# Reading a Methionine-Rich Helix: Worked Problems in Binder Design

A methionine lies at the heart of this site, on a helix of the target, with further methionines close by. Such side chains are long, flexible and greasy, while acidic and polar residues stand around them. What should a binder place against a surface like that?

The target is the RNA polymerase sigma24 factor from Actinomycetota, possibly one domain of it. Sigma factors guide RNA polymerase to promoters. The binder is a minibinder of 63 residues.

Target sequence: MRKADEQGFREFAAANAASLRRTAYLFCGDWHTAEDLMQSSLMKMYMAWKRIKDLDNLIAYARKVLLRTWLDEKRRPWRRAEQRDGELPDAADATSDPDTTSAKLWARELVHTALLQVPPRQRAVLVLRYFEDLSVAEVAVAMGCTEGTVKSQTARGLATLRAIVEKLDSSSGRVAS

Starting binder: MEKLFEIKKRKELEEGKVVRLKPLLPNLSAVGQRKGDTLYVLVYDKETNEFFFQYIPIEDIED

In silico complex, binder last:
Amino acid sequence: MRKADEQGFREFAAANAASLRRTAYLFCGDWHTAEDLMQSSLMKMYMAWKRIKDLDNLIAYARKVLLRTWLDEKRRPWRRAEQRDGELPDAADATSDPDTTSAKLWARELVHTALLQVPPRQRAVLVLRYFEDLSVAEVAVAMGCTEGTVKSQTARGLATLRAIVEKLDSSSGRVAS
Amino acid sequence: MEKLFEIKKRKELEEGKVVRLKPLLPNLSAVGQRKGDTLYVLVYDKETNEFFFQYIPIEDIED
């Protein structure tokens, strides 16, 4: 890669590393794994840099690569060790968000905890549709599936998430009959 | 080339597969990808938020 192309890549990576790491965290719930996903995705972008450097929306491309990298990792058999009790995303990272109130913090943690219990493909669709605001068509391209599959996985994912949230909320609310 | 990372054995470096490399310095992290006869290494310095590269010939990596 030429020095000018390398510098462009380094600038893009430095500017977007935090955002990509945060998105990866939504997929996996573990900051160590999220950093690994971010770096792997950036390596893939580096290897493609000559082809992609002139795209108008590189961050959208990067998020697609991040998703593909994560889903490919979930298919590898040895990844079962990564399903041990996950290290908690600690409150320190949540408290670095200056606009978070106690009620908003609880709601975010409840939804995120529930999201981590959703099966990976359903979780991917939910993250992309509702946290990354991608259209059904964009998610279909990113996941390499049909729009029908995206719609069905969205419906299943929402039902699964709702059930988990209700279970967690019921467990924390002792006054429920 | 300077040794900033523990390099896995050549057989653990599959063509095109991104692997984590264990850094010798605590603030560095690195991934490597083999392409042909070269291991491409992307290094991230978490303290400075900087990325840089190393290129390691596969022939220099132990079997």

The central methionine is target Met43. In the starting model, binder Val18, Val31, Gln33 and Leu42 all pack against it. Binder Phe51 and Phe53, on the third strand, cover target helix residues that include Ala13, Ala14, Phe9 and Tyr46. At the edge, binder Arg20 forms a salt bridge with target Asp36.

Every structure and every outcome below is a model's prediction; no experiment has tested any of them. Each mutant is compared with the current lead, which at first is the starting binder.

## 1. Q33D + Y40L + F51V

Three strand residues change together. Binder Gln33 packs on target Met43 and Met47, Tyr40 packs on Met47, and Phe51 covers Ala13, Ala14, Ala17 and Leu42. What happens when they become an acid, a leucine and a smaller valine?

The mutant ranks far worse, and the starting binder remains the current lead. The model finds no dependable placement for it, so the new contacts cannot be read. An acid facing methionines and a smaller side chain over the alanines could both hurt, but the three swaps cannot be separated.

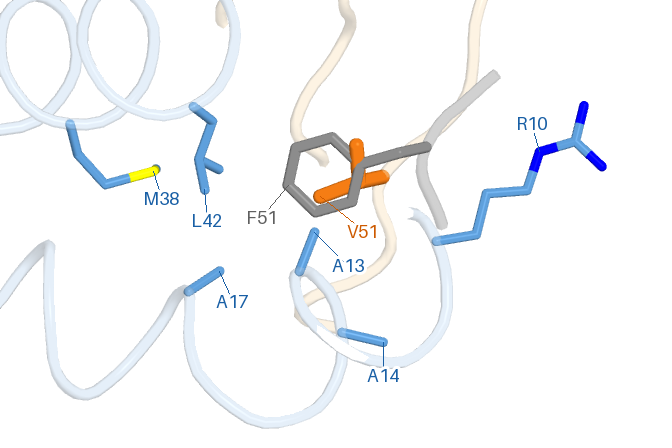
Close-up of F51V, with the old side chain gray, the new one orange and target residues Arg10, Ala13, Ala14, Ala17, Met38 and Leu42 blue. These views use one predicted model apiece and draw its polar contacts as dashes; some don't hold up in repeat predictions, and the text doesn't count them.

## 2. Q33F

Now binder Gln33, on the first strand, changes alone. It lies against target Met43 and Met47. Would a large aromatic ring serve better there than a polar amide?

By the score, this mutant is inferior to the current lead, which stays in place. Again the model does not settle on a trustworthy arrangement. Greasiness alone does not seem to be enough here; the ring's bulk or rigidity may be the difficulty.

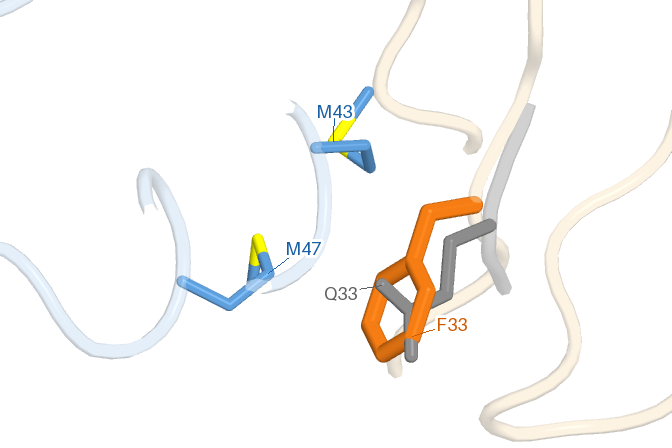
Close-up of Q33F beside target Met43 and Met47.

## 3. F53I

Binder Phe53, on the third strand, packs on target Glu6, Phe9, Arg10 and Tyr46. What does replacing its ring with a smaller, branched aliphatic side chain do?

The mutant scores far above the starting binder and becomes the current lead. Ile53 still packs on Glu6, Phe9 and Tyr46, though no longer on Arg10. Nearby, binder Phe51 gains a backbone hydrogen bond to Arg10 and packing on Met38, while Gln33 loses Met47. A likely reading is that isoleucine stays greasy while taking less room, letting its neighbor settle more closely.

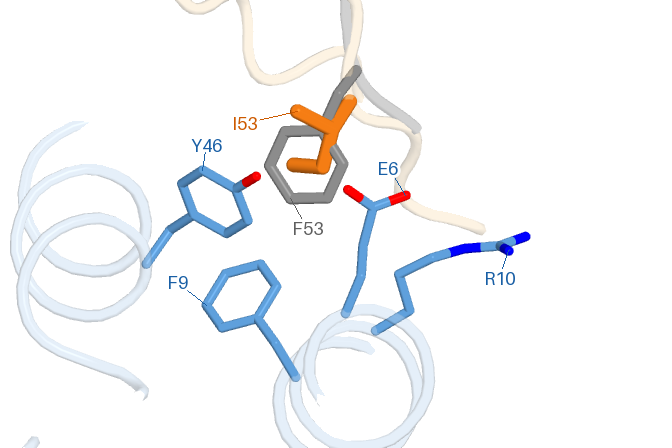
Close-up of F53I with target Glu6, Phe9, Arg10 and Tyr46.

## 4. Q33M + Y44R

Two swaps are made on the lead carrying Ile53. Binder Gln33 now packs only on target Met43. Binder Tyr44, on the second strand, packs on Met38 and Gln39 and hydrogen-bonds to Arg21. How does the pair fare as methionine and arginine?

It ranks higher, and both swaps are carried forward in the new current lead. Met33 reaches both Met43 and Met47. Arg44 packs on Met38 and Glu35 and forms a salt bridge with Glu35, despite sitting near the like-charged Arg21. Binder Ser29 also gains contacts with Glu35 and a backbone hydrogen bond to Gln39, while Phe51 gives up its bond to Arg10. Greasy contact at one position and opposite charge at the other both make sense, but their shares are unknown.

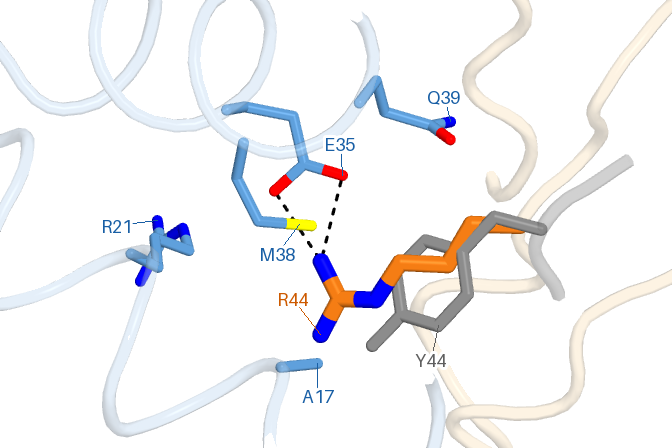
Close-up of Y44R with target Ala17, Arg21, Glu35, Met38 and Gln39.

## 5. K8W + V18W + Y55F

Binder Lys8, in a loop, has no steady contact with the target. Val18, in another loop, packs on target Ser40, Met43 and Lys44, and Tyr55, on the third strand, hydrogen-bonds to Glu6 and Tyr46. Can two tryptophans and a phenylalanine take over?

This mutant is far inferior by the score, so the current lead is unchanged. Its placement is too uncertain for new contacts to be assigned. One plausible cost is the hydroxyl of Tyr55, which phenylalanine lacks, but the bulky tryptophans may matter just as much.

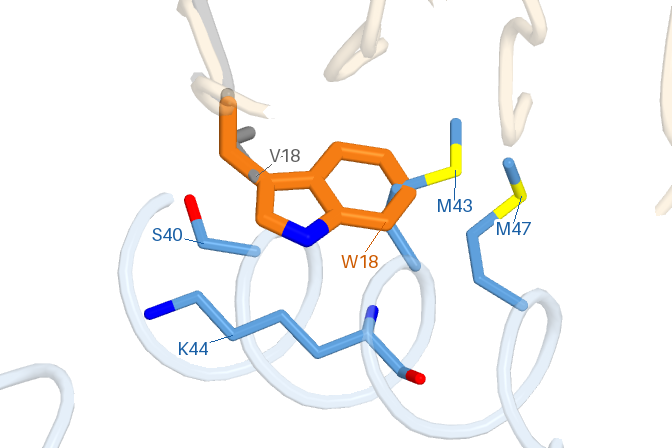
Close-up of V18W, laid onto the earlier design's pose, with target Ser40, Met43, Lys44 and Met47.

## 6. E15N + L25K + V43I

These swaps lie away from the main contacts. Binder Glu15 and Leu25, both in loops, have no steady partner on the target, and Val43, on the second strand, only grazes Gln39. Can such positions matter?

The mutant ranks better than the current lead and replaces it, so all three swaps are kept. Yet Asn15 and Lys25 still have no steady partner, and Ile43 makes the same slight contact with Gln39. The contacts do not explain the gain.

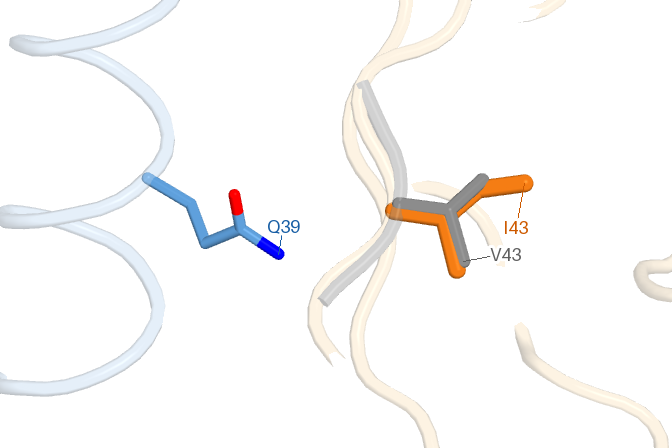
Close-up of V43I near target Gln39.

## 7. V18A + Y40L + R44Y

Binder Val18 packs on target Ser40, Met43 and Lys44; Tyr40 packs on Met43, Tyr46 and Met47; Arg44 holds its salt bridge with Glu35. What follows from trimming the first, removing the second's ring and returning the third to tyrosine?

The score falls far below that of the current lead, which stands. Ala18 barely reaches Ser40. Leu40 keeps all three of its predecessor's neighbors, and Tyr44 packs on Ala17, Glu35, Met38 and Gln39 without the salt bridge. Binder Val31 also loses Met43. Lost charge pairing and thinner cover over Met43 may both contribute.

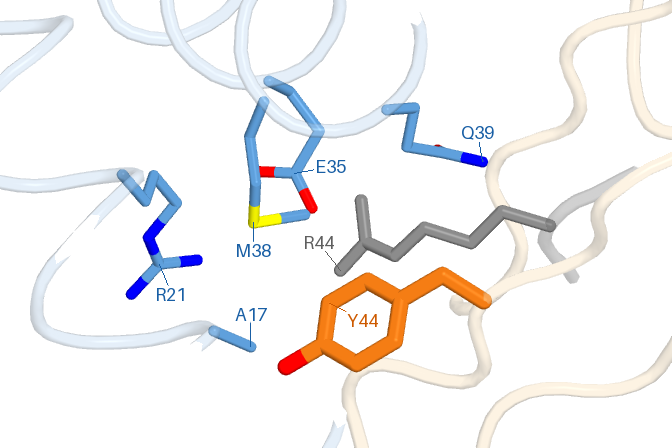
Close-up of R44Y with target Ala17, Arg21, Glu35, Met38 and Gln39.

## 8. S29G + K46A + I53P

Binder Ser29, on the first strand, hydrogen-bonds to target Glu35 and Gln39 through its side chain, and to Gln39 through its backbone. Lys46, in a loop, packs on Glu35; Ile53 packs on Glu6, Phe9, Arg10 and Tyr46. What if they become glycine, alanine and proline?

The mutant ranks lower, and the current lead holds. Gly29 only brushes Gln39, Ala46 has no steady contact, and Pro53 loses Phe9. Glycine has no side chain with which to replace serine's hydrogen bonds, a probable part of the cost, though proline in a strand is also a suspect.

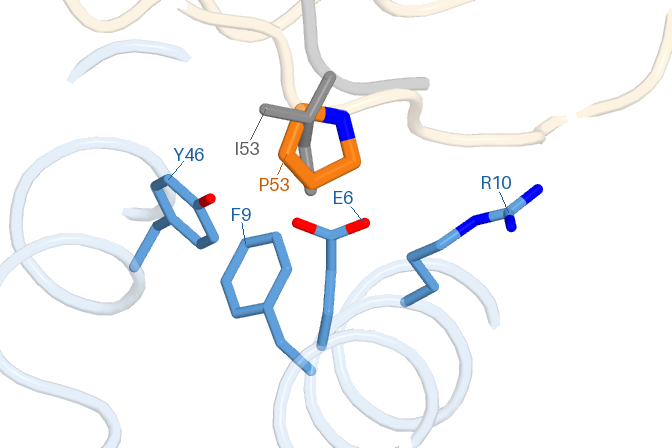
Close-up of I53P with target Glu6, Phe9, Arg10 and Tyr46.

## 9. V18K

Binder Val18 changes alone, from a small greasy residue on target Ser40, Met43 and Lys44 to a long charged one. With acids nearby, is lysine a good exchange?

By the score it is worse, and valine stays in the current lead. Lys18 does find partners: salt bridges with Asp36 and Glu73, plus a hydrogen bond to Ser40. But it no longer packs on Met43 or Lys44. The new polar contacts probably do not repay the lost greasy packing.

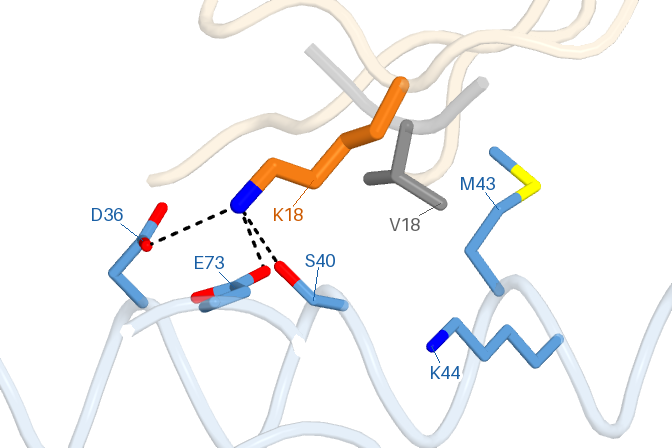
Close-up of V18K with target Asp36, Ser40, Met43, Lys44 and Glu73.

## 10. K25R

Binder Lys25, in a loop, has no steady contact with the target. Does exchanging one positive side chain for another make a difference?

The two rank about level, so the current lead is kept. Arg25 also has no steady partner. Similar charge in a place that does not touch the target gives little reason to expect a change.

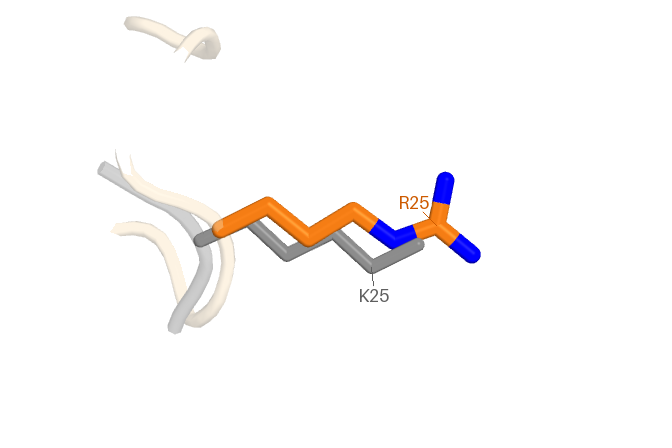
Close-up of K25R, with no target residue close enough to be drawn.

## 11. P26S + M33W + R44I

Binder Pro26, in a loop, touches nothing steadily. Met33 packs on target Met43 and Met47, and Arg44 pairs with Glu35. What happens with serine, tryptophan and isoleucine in their places?

The mutant is far worse by the score and is set aside. The binder moves to a different pose: Trp33 packs on Arg162, Val165 and Glu166, with a hydrogen bond to Glu166, and Ile44 packs on Phe131. Tryptophan's bulk and the lost charge pairing may both disfavor the original site, but the set does not tell them apart.

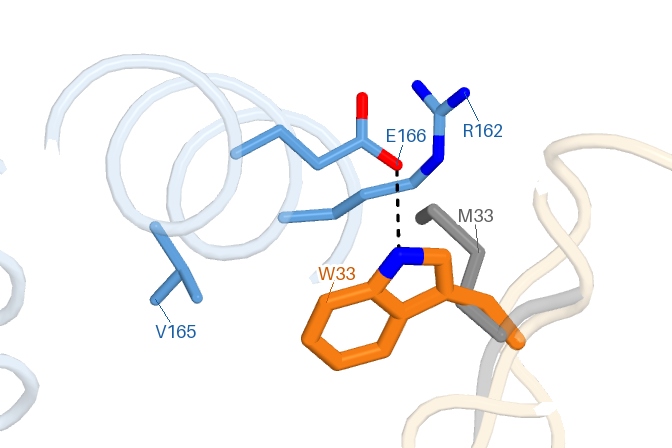
Close-up of M33W, with the old binder laid onto the new pose, and target Arg162, Val165 and Glu166.

## 12. S29L + I53L

Binder Ser29 hydrogen-bonds to target Glu35 and Gln39, and Ile53 packs on Glu6, Phe9, Arg10 and Tyr46. Can leucine stand in at both positions?

It scores far below the current lead, which does not change. Leu29 keeps the packing on Glu35 and the backbone bond to Gln39, but not the side-chain hydrogen bonds. Leu53 keeps only Glu6 and Tyr46. Leucine cannot make serine's polar contacts, which may explain part of the fall; the shift at position 53 may explain some too.

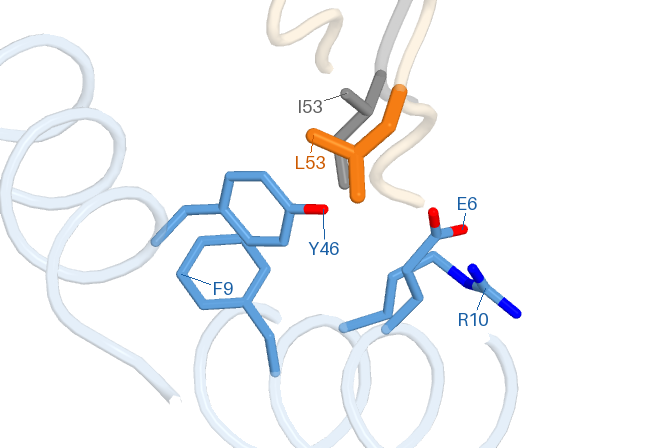
Close-up of I53L with target Glu6, Phe9, Arg10 and Tyr46.

## 13. A30L + V31W + Y40N

On the first strand, binder Ala30 grazes target Gln39 and Val31 packs on Gln39 and Met43. On the second, Tyr40 packs on Met43, Tyr46 and Met47. How do a leucine, a tryptophan and an asparagine compare?

The trio ranks far lower, leaving the current lead in place. Leu30 still only grazes Gln39. Trp31 turns to Asp36, Gln39 and Ser40, losing Met43, and Asn40 keeps only Met47. Less greasy cover over Met43 is a reasonable explanation, with no single swap to blame.

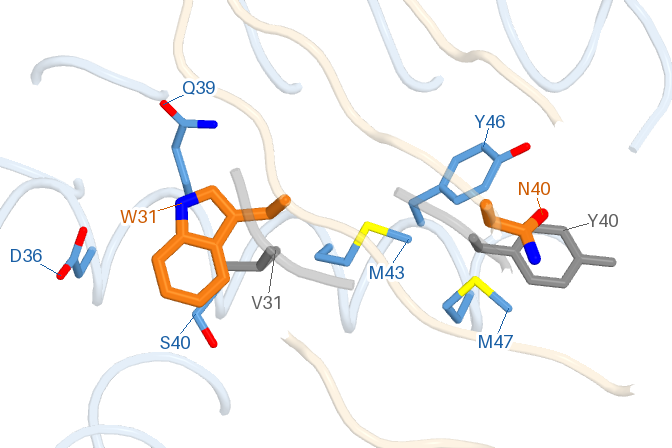
Close-up of V31W and Y40N with target Asp36, Gln39, Ser40, Met43, Tyr46 and Met47.

## 14. R44Y + I53F

Both swaps restore residues of the starting binder. Arg44 pairs with target Glu35 and packs on Met38; Ile53 packs on Glu6, Phe9, Arg10 and Tyr46. Does the lead tolerate having its aromatics back?

It does not, by the score: the mutant is far inferior. Phe53 touches the same four residues as Ile53, so a list of neighbors does not reveal its cost. Tyr44 packs only on Met38, and Ser29 loses its contacts with Glu35 and Gln39. Loss of the charge pairing with Glu35 is a likely contributor.

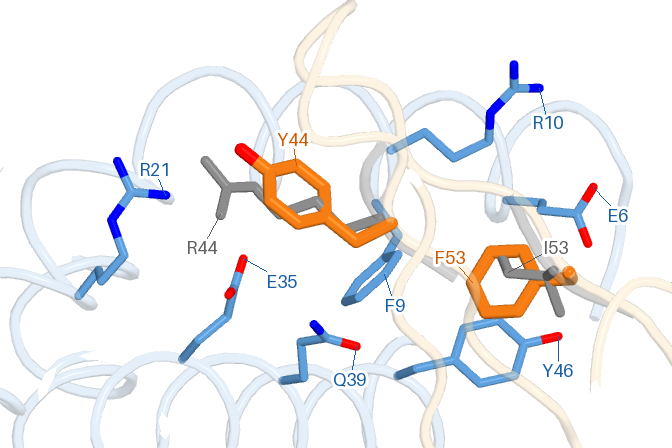
Close-up of I53F and R44Y with target Glu6, Phe9, Arg10, Arg21, Glu35, Gln39 and Tyr46.

## 15. Y40L + L42M + R44Y

Three second-strand residues change. Binder Tyr40 packs on target Met43, Tyr46 and Met47; Leu42 on Phe9, Leu42 and Met43; Arg44 pairs with Glu35. Will leucine, methionine and tyrosine hold the same ground?

Much of the ground is held, yet the mutant ranks far worse and the current lead remains. Leu40 and Met42 keep their predecessors' packing, and Met42 adds a backbone hydrogen bond to Gln39. Tyr44 packs on Met38 and Gln39 but has no salt bridge. That missing charge pair is the clearest loss, though the other swaps may add to it.

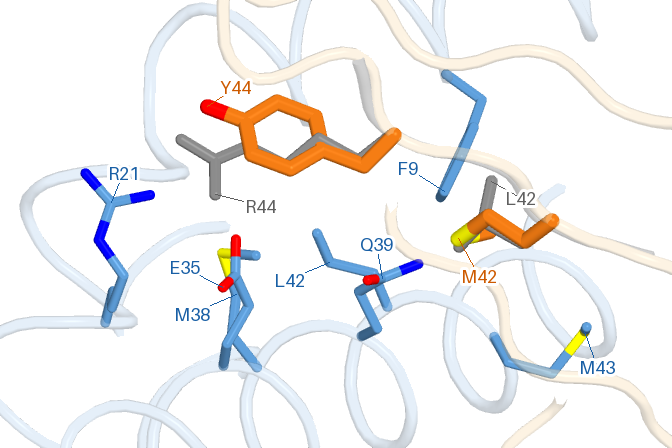
Close-up of R44Y and L42M with target Phe9, Arg21, Glu35, Met38, Gln39, Leu42 and Met43.

## 16. R20Y + P26Y

Binder Arg20, in a loop, forms a salt bridge with target Asp36, while Pro26 has no steady contact. Can tyrosine replace both?

The mutant and the current lead score about the same, so the lead is kept. Tyr20 packs on Asp36, Ser40 and Glu73 and hydrogen-bonds to Glu73; Tyr26 still touches nothing steadily. Val18 loses its packing on Met43. The new contacts of Tyr20 may roughly offset the lost salt bridge.

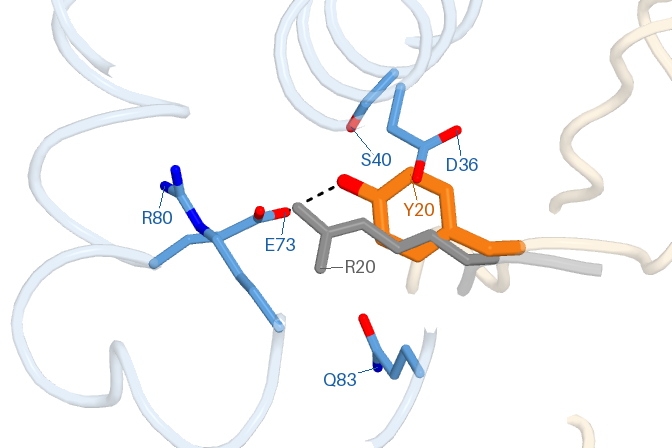
Close-up of R20Y with target Asp36, Ser40, Glu73, Arg80 and Gln83.

## The best design and what the target wants

The overall best is the mutant from problem 6. It carries F53I, Q33M + Y44R and E15N + L25K + V43I, and it ranks far better than the starting binder.

Final binder: MEKLFEIKKRKELENGKVVRLKPLKPNLSAVGMRKGDTLYVLIRDKETNEFFIQYIPIEDIED

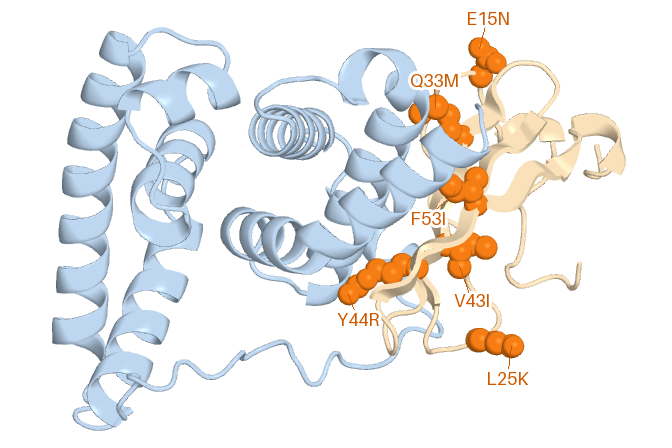
The whole final complex, with the target pale blue, the binder pale orange and the side chains that differ from the start shown as orange spheres.

The predictions favor a greasy center with polar contacts around it. Over target Met43 and Met47, binder positions 18, 31, 33, 40 and 42 carry the packing. Valine is favored over lysine at 18 in a direct test. At 33, phenylalanine loses to glutamine on its own, while methionine is part of a winning pair. Tyr40 and Leu42 are worth keeping, though their replacements were tried only in company.

Near target Glu6, Phe9 and Tyr46, the predictions favor isoleucine at binder position 53. Its advantage over phenylalanine is the clearest single lesson here; leucine and proline appear only in losing combinations. Phe51 covers the alanines, and Tyr55 supplies hydrogen bonds to Glu6 and Tyr46.

Around target Glu35, a positive side chain at position 44 and a small polar one at 29 look best. Every later mutant that gives up Arg44 ranks far worse, always alongside other swaps. Near Asp36, position 20 seems more forgiving, since a mutant with tyrosine there ranks level.

What the predictions advise against is trading packing on Met43 for surface charge, crowding the methionines with large rings, or giving up the partner of Glu35. Loop positions without contacts deserve modest expectations: one set of changes dominated by them helps for reasons the contacts do not show, and another swap changes nothing.